# Designing a nanobody against a RelE/StbE family toxin

The target, an addiction module toxin of the RelE/StbE family from Thermodesulfobacteriota: MYALRFSTAALKALRKASPDVAGRIRTKLDELAQDPFAAPNVKKLTNHPGYRLRVGDWRVLYLIQQEEVVIQVVEIGQRKEVYR

The starting nanobody: QVQLVESGGGSVQAGGSLRLSCAASGSTLDDLAVGWFRQAPGKEREGVAALSSIIGMTYYANSVKGRFTVSLDNAKNTVYLQMNSLKPEDTALYYCAARESSWAISLRPSFYDYWGQGTQVTVSA

A model of the two together, with the target as the first chain:
């Protein structure tokens, strides 16, 4: 099982999300940490070393540090925050 | 410096329940990631359950999921491990461990800096 480590930005976003949204994200992150290479709703990013997990309208940006057995959660946010 | 004291170990028959306690001092639970570990004779120490109030998450080893529950009491600065449906395979020395100011959660022993002395749990057939 992978350790989860959160950046300051990701933790703040998780704490600001509604209880329902934060709960869904935590559940998906727990599933991701059990087996990050078999998890659904993930995409390896182009021209970026990381991955994206989708949770409804929310995106979780993360890195896999395979040798350390750590998932570094870099950012959590909604799709609409990119463009309006 | 963080100090951890486990209690609540003992002997029970298979199918029984025990609740372990881990009293922390030197830091508040809000600032700690806490893990429960166990070591049976001749085996390596293994992660059982972990909790981080900062992240709002808990982890469980597959062997204990649905039987063990980790919880906390902030007023007493204490973490609990409720162990139900105990099996002889659960017999081990149980340790509480902690890491300060962690925005992480892990079942790996190397993640944790502070360790208690352990409490023995013995489950007879």
């Amino acid at each position: 099982m992978y350790a989860l480590r959160f950046s300051t930005a990701a933790l703040k976003a998780l704490r600001k999300a509604s209880p329902d949204v934060a709960g869904r994200i935590r559940t998906k992150l727990d599933e991701l940490a059990q087996d990050p290479f078999a998890a659904p709703n993930v995409k390896k990013l182009t021209n970026h070393p990381g991955y994206r997990l989708r949770v409804g309208d929310w995106r979780v940006l993360y890195l896999i540090q395979q040798e350390e057995v750590v998932i570094q959660v870099v950012e959590i946010g909604q799709r609409k925050e990119v463009y309006r | 410096q963080v100090q951890l004291v486990e209690s609540g170990g003992g002997s029970v028959q298979a199918g029984g329940s025990l609740r372990l306690s881990c009293a922390a001092s030197g830091s508040t639970l809000d600032d700690l990631a806490v893990g429960w570990f166990r070591q049976a004779p001749g085996k390596e120490r293994e992660g059982v359950a972990a909790l981080s109030s900062i992240i709002g998450m808990t982890y469980y080893a597959n062997s204990v999921k649905g039987r063990f529950t980790v919880s906390l009491d902030n007023a007493k600065n204490t973490v609990y491990l409720q162990m139900n449906s105990l099996k002889p395979e659960d017999t081990a020395l149980y340790y509480c461990a902690a890491r300060e100011s962690s925005w992480a959660i892990s079942l790996r022993p190397s993640f944790y800096d502070y360790w208690g002395q352990g409490t023995q749990v013995t489950v007879s057939a």

The site centres on a target strand running from Ala3 to Phe6, flanked by helices carrying Leu11, Arg15, Arg26 and Asp30. The binder's CDR3 loop pairs with the strand through backbone hydrogen bonds, while CDR2 reaches both strand and helices.

Nothing here was measured: all structures and effects on binding are model predictions. Numbering is sequential along each chain, with no antibody scheme. Every mutation is in the binder, and each step starts from the running best, initially the starting nanobody.

## Step 1: Ile55Val and Tyr59Ile

Problem: Ile55 rests on target Phe6, and its backbone hydrogen-bonds to target Arg26. Tyr59 lies against target Met1 and Leu4 and hydrogen-bonds to the backbone of target Tyr2. What do smaller hydrophobic residues do here?

Solution: Predicted affinity falls, and the pair is dropped. The model finds no reliable placement for the variant. Both side chains lose reach and position 59 loses its hydroxyl, so either mutation could be responsible.

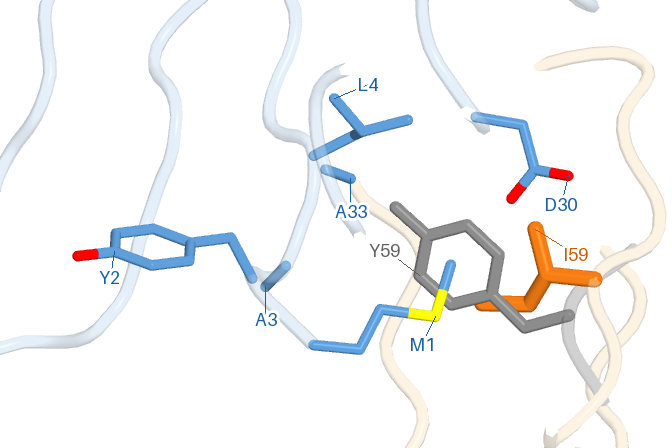
Tyr59Ile near target Met1, Tyr2 and Leu4, with the old side chain gray, the new one orange and target residues blue. In every panel, a dashed line is a polar contact in that particular model; only those that persist from model to model count as bonds in the text.

## Step 2: Tyr59Arg and Ile105Val

Problem: Tyr59 covers target Met1 and Leu4, and Ile105 pairs backbone to backbone with that leucine. How do arginine and valine compare?

Solution: The modelled interaction gets much weaker, so neither stays. The binding geometry is uncertain. Valine can still make backbone bonds, but arginine may be a poor substitute for a ring on a nonpolar patch.

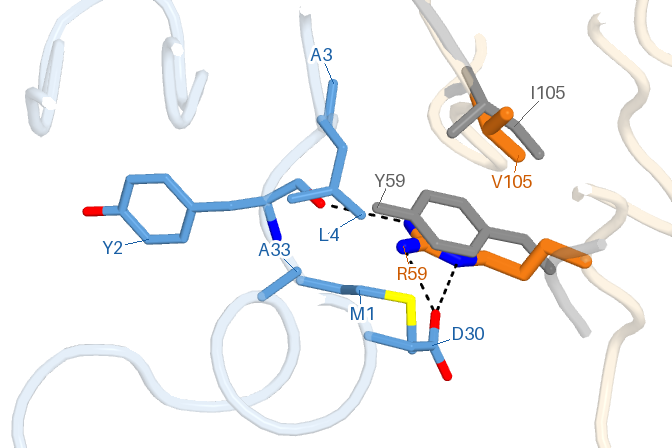
Tyr59Arg and Ile105Val beside target Met1 through Leu4.

## Step 3: Ile55Asp and Ser106Arg

Problem: Ile55 contacts target Phe6 and Arg26, and Ser106 sits against target Ala3. What happens when both become charged?

Solution: This is predicted to destabilize the complex severely and is discarded. No dependable arrangement emerges. Despite target Arg26 nearby, aspartate probably suits the phenylalanine badly, and the new arginine may crowd the strand.

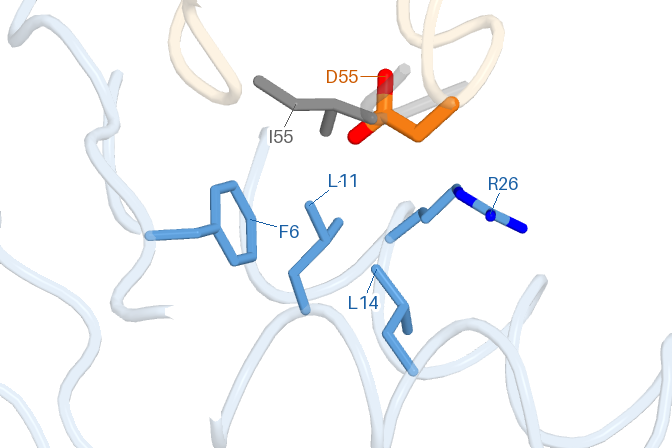
Ile55Asp, laid onto the earlier design's pose, near target Phe6 and Arg26.

## Step 4: Ala104Gly and Ser106Arg

Problem: Ala104 leans on target Arg5, and Ser106 on target Ala3. What follows from shrinking one and enlarging the other?

Solution: The pair is expected to hurt badly and is set aside. The model cannot dock it with confidence. Glycine may loosen the loop, though Arg106, shared with step 3, is also a suspect.

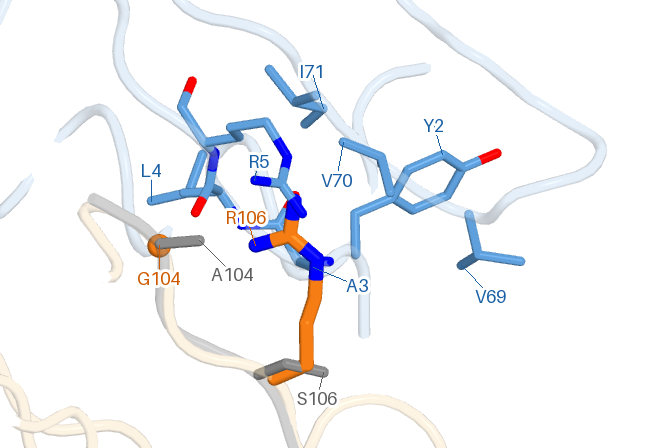
Ala104Gly and Ser106Arg, laid onto the earlier design's pose, near target Ala3, Arg5 and Val69.

## Step 5: Ser102Asp and Phe111Arg

Problem: Ser102 has no lasting target contact, and Phe111 only grazes target Arg5. How does charge fare at these positions?

Solution: Predicted affinity falls steeply, leaving the running best unchanged. The variant's placement is unresolved. Arg111 might repel target Arg5 or remove a ring that supports CDR3.

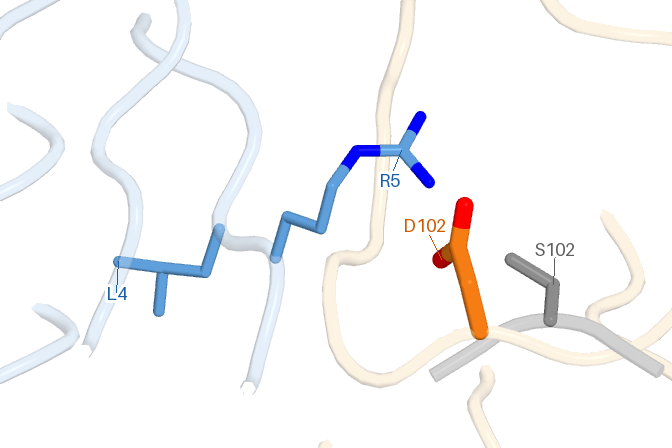
Ser102Asp, laid onto the earlier design's pose, near target Leu4 and Arg5.

## Step 6: Thr58Ile and Leu107Val

Problem: Thr58 brushes target Asp30, and Leu107 brushes target Met1. What do isoleucine and valine bring?

Solution: They are expected to reduce affinity greatly and are not kept. No convincing complex is modelled, and such faint original contacts do not explain the loss.

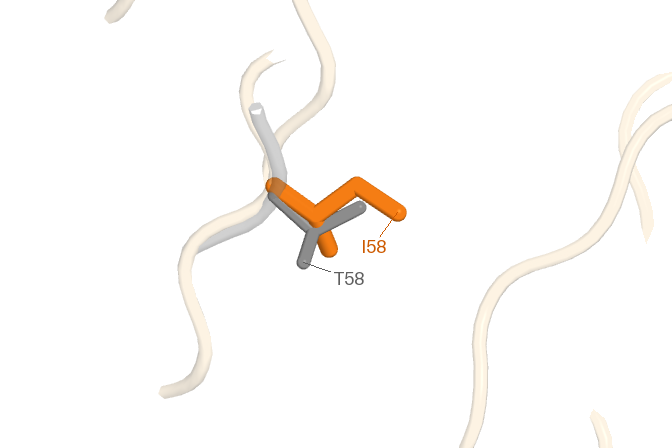
Thr58Ile, laid onto the earlier design's pose, with no target residue close enough to draw.

## Step 7: Glu100Asp and Trp103Pro

Problem: Glu100 makes no consistent target contact. Trp103 spreads over target Phe6, Ser7, Thr8 and Leu11 and shares a backbone hydrogen bond with that phenylalanine. What is the effect of aspartate and proline?

Solution: The modelled interaction gets much stronger, and this becomes the running best. Asp100 stays out of contact. Pro103 covers less surface but keeps both the packing and the backbone bond with target Phe6. Lacking an amide hydrogen, proline must accept that bond through its carbonyl. Its rigidity may hold the loop ready for strand pairing, although Asp100 could share the credit.

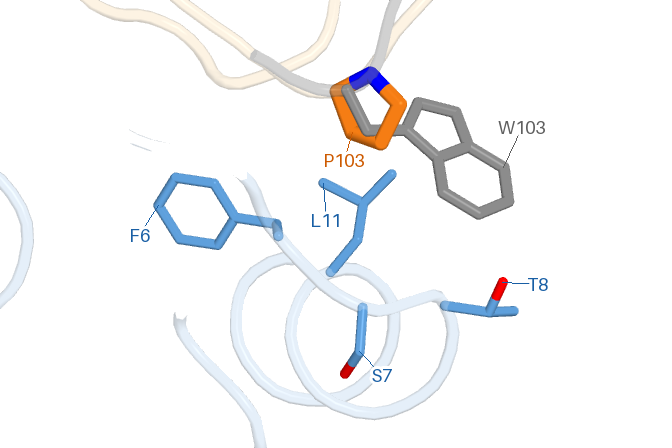
Trp103Pro beside target Phe6, Ser7, Thr8 and Leu11.

## Step 8: Met57Leu and Ser106Gly

Problem: Met57 nestles among target Leu4, Arg26 and Asp30, while Ser106 meets target Ala3. How do leucine and glycine fit?

Solution: They are predicted to destabilize the complex considerably and are dropped. Leu57 retains only target Arg26, and Gly106 hardly reaches target Ala3, which binder Phe111 now contacts. Methionine's long, flexible chain probably spans a gap that branched leucine cannot, and glycine leaves no side chain to pack.

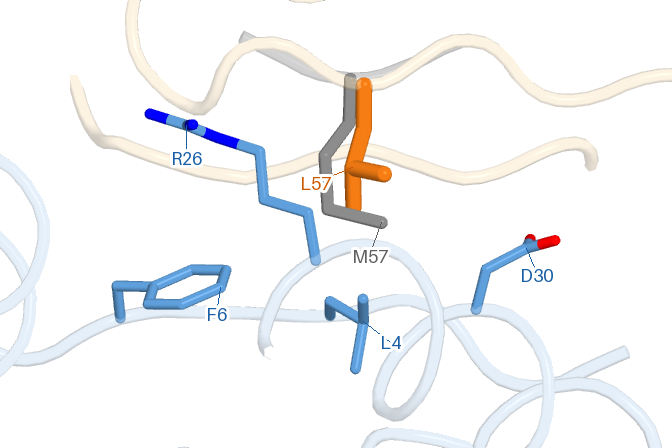
Met57Leu among target Leu4, Phe6, Arg26 and Asp30.

## Step 9: Asp30Gly and Ala104Thr

Problem: The binder's own Asp30, in CDR1, has no regular target contact, and Ala104 touches target Arg5. What do glycine and threonine change?

Solution: Predicted affinity rises, and both join the running best. Gly30 makes no steady contact, and Thr104 still leans on target Arg5. Threonine favors extended backbones and may steady the strand pairing, but the contacts do not reveal which mutation matters.

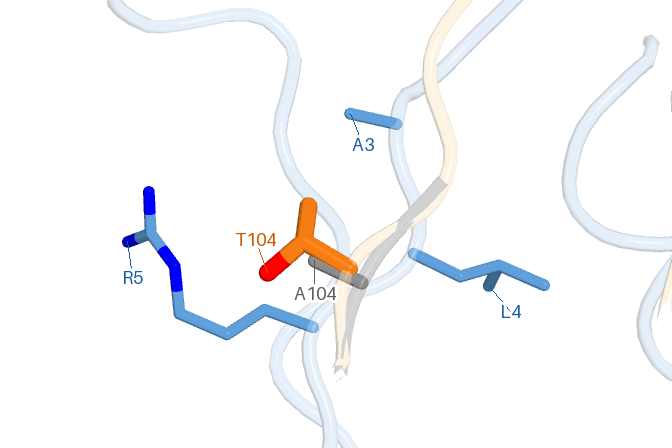
Ala104Thr beside target Ala3, Leu4 and Arg5.

## Step 10: Tyr59Thr and Thr104His

Problem: Tyr59 engages the target's N-terminus, and Thr104 lies on target Arg5. What if the first loses a ring and the second gains one?

Solution: Predicted affinity drops sharply, so the running best stands. The model settles on no clear binding mode. Threonine's hydroxyl probably cannot reach as far as tyrosine's, and histidine may be too bulky.

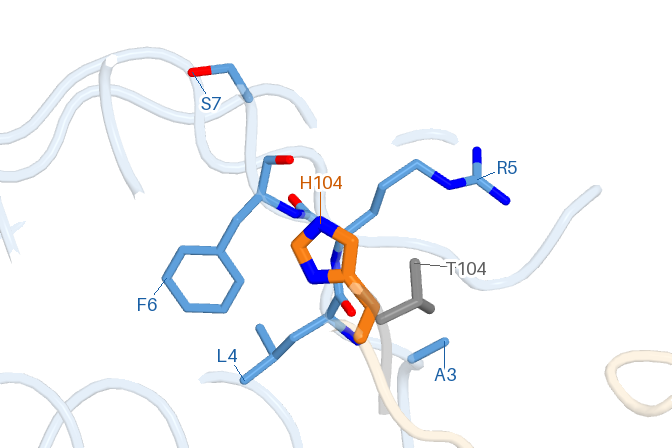
Thr104His, laid onto the earlier design's pose, near target Ala3 through Ser7.

## Step 11: Ile105Arg and Ser106Asp

Problem: Ile105 now packs against target Leu4 as well as bonding to its backbone, and Ser106 contacts target Ala3. How does a charged pair behave here?

Solution: It is expected to hurt a great deal and is discarded. No trustworthy pose results. Burying charges against these nonpolar residues would plausibly be costly.

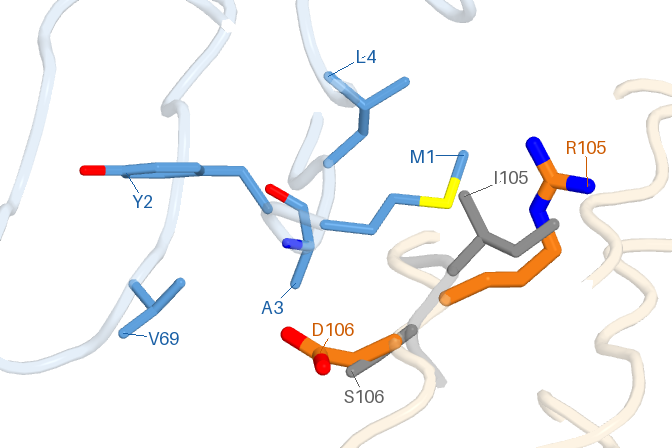
Ile105Arg and Ser106Asp, laid onto the earlier design's pose, near target Ala3, Leu4 and Val69.

## Step 12: Arg99Gln and Asp113Thr

Problem: Arg99 sits close to target Arg5, also positive, and Asp113 has no persistent target contact. What comes of making both neutral?

Solution: This is expected to enhance affinity, and both mutations are carried forward. Neither new residue contacts the target steadily. Relief of repulsion between the arginines is the likely reason, though Thr113 may contribute.

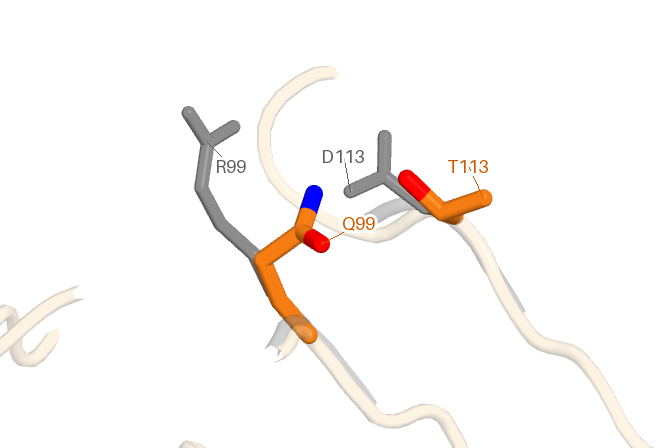
Arg99Gln and Asp113Thr, with no target residue close enough to draw.

## Step 13: Ile54Val and Ser102Gly

Problem: Ile54 rests on target Leu11, and its backbone hydrogen-bonds to target Arg15. Ser102 has no stable contact. What does trimming both do?

Solution: Predicted affinity is about the same, and the running best is retained. Val54 keeps both interactions, Gly102 adds none, and binder Phe111 gains contact with target Ala3 and Val70. Valine seems an adequate substitute.

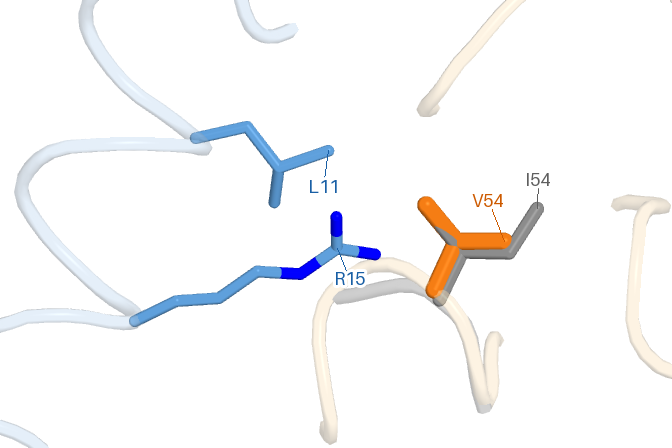
Ile54Val beside target Leu11 and Arg15.

## Step 14: Ile54Val and Ser101Asp

Problem: Ile54 holds target Leu11 and Arg15, while Ser101 has no fixed partner on the target. How does valine fare alongside aspartate?

Solution: The modelled interaction barely changes, and the pair is not adopted. Val54 keeps its packing but loses the hydrogen bond, Asp101 finds no partner, and binder Phe111 again reaches target Ala3 and Val70. The lost bond may be minor, or compensated.

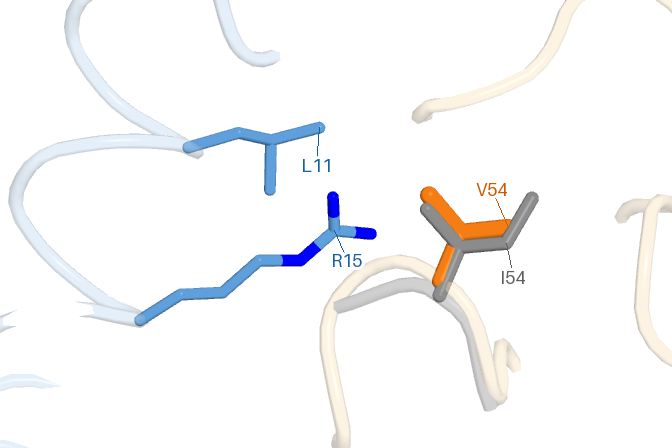
Ile54Val near target Leu11 and Arg15.

## Step 15: Ala33Ser and Ile54Val

Problem: The binder's Ala33, in CDR1, lacks steady target contact, unlike Ile54 at target Leu11 and Arg15. What do serine and valine do together?

Solution: They are expected neither to help nor to hurt, so the running best remains. Ser33 stays clear, Val54 only skims its two partners, and binder Phe111 makes the same added contacts. This edge of the interface appears forgiving.

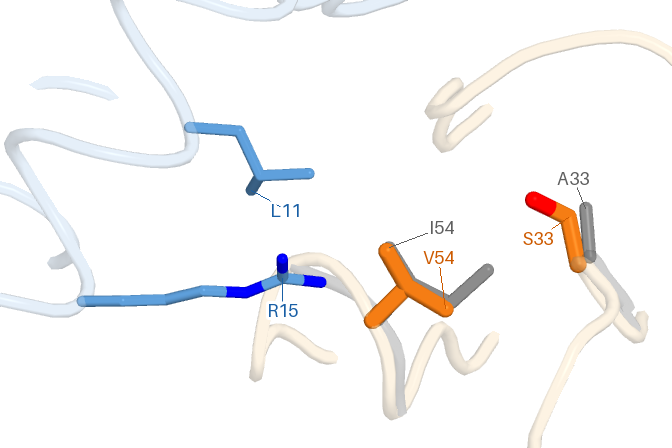
Ile54Val with target Leu11 and Arg15, in the variant that also carries Ala33Ser.

## Step 16: Tyr59Asp and Ile105Thr

Problem: Tyr59 and Ile105 both pack against target Leu4, and each hydrogen-bonds to the target's backbone. What happens with smaller polar residues?

Solution: The modelled interaction gets far weaker, and both are dropped. The variant cannot be placed reliably. The two mutations probably strip hydrophobic cover from the same leucine.

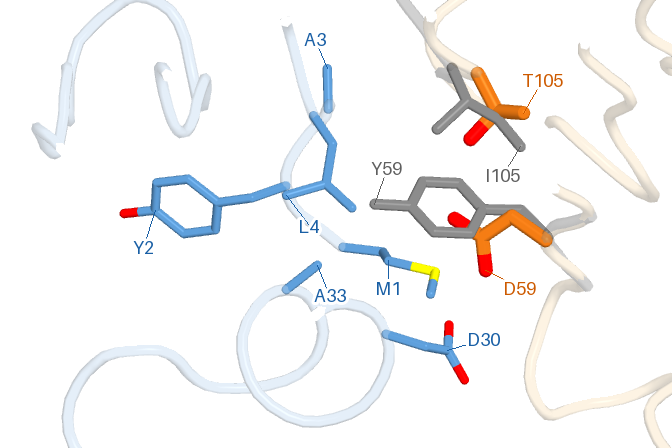
Tyr59Asp and Ile105Thr, laid onto the earlier design's pose, near target Met1 through Leu4.

## The resulting design

The best design comes from step 12 and carries Asp30Gly, Arg99Gln, Glu100Asp, Trp103Pro, Ala104Thr and Asp113Thr. Its interface is modelled with confidence, and its predicted affinity is far above the start's.

Its sequence: QVQLVESGGGSVQAGGSLRLSCAASGSTLGDLAVGWFRQAPGKEREGVAALSSIIGMTYYANSVKGRFTVSLDNAKNTVYLQMNSLKPEDTALYYCAAQDSSPTISLRPSFYTYWGQGTQVTVSA

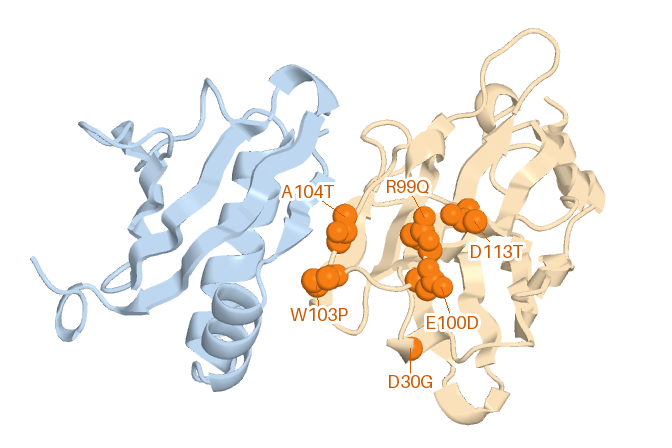
The whole final complex, with the target pale blue, the binder pale orange and side chains that differ from the start as orange spheres.

## What this target wants from a binder

Mutations came in pairs, so preferences at single positions are inferences. The predictions favor a CDR3 that pairs with the target strand: rigid Pro103 at target Phe6 and Leu11, modestly sized Thr104, hydrophobic Ile105 at target Leu4, and small Ser106 at target Ala3. Binder Arg108, never varied, packs against target Val69.

In CDR2, they favor hydrophobic Ile55 on target Phe6, flexible Met57 across target Leu4, Arg26 and Asp30, and aromatic Tyr59 at the target's N-terminus. The backbones of binder Ile55 and Gly56 bond to target Arg26. Position 54 accepts isoleucine or valine.

The predictions argue against replacing Tyr59, putting charge at binder positions 55, 105 or 106, introducing glycine at 104 or 106, and placing positive side chains near target Arg5.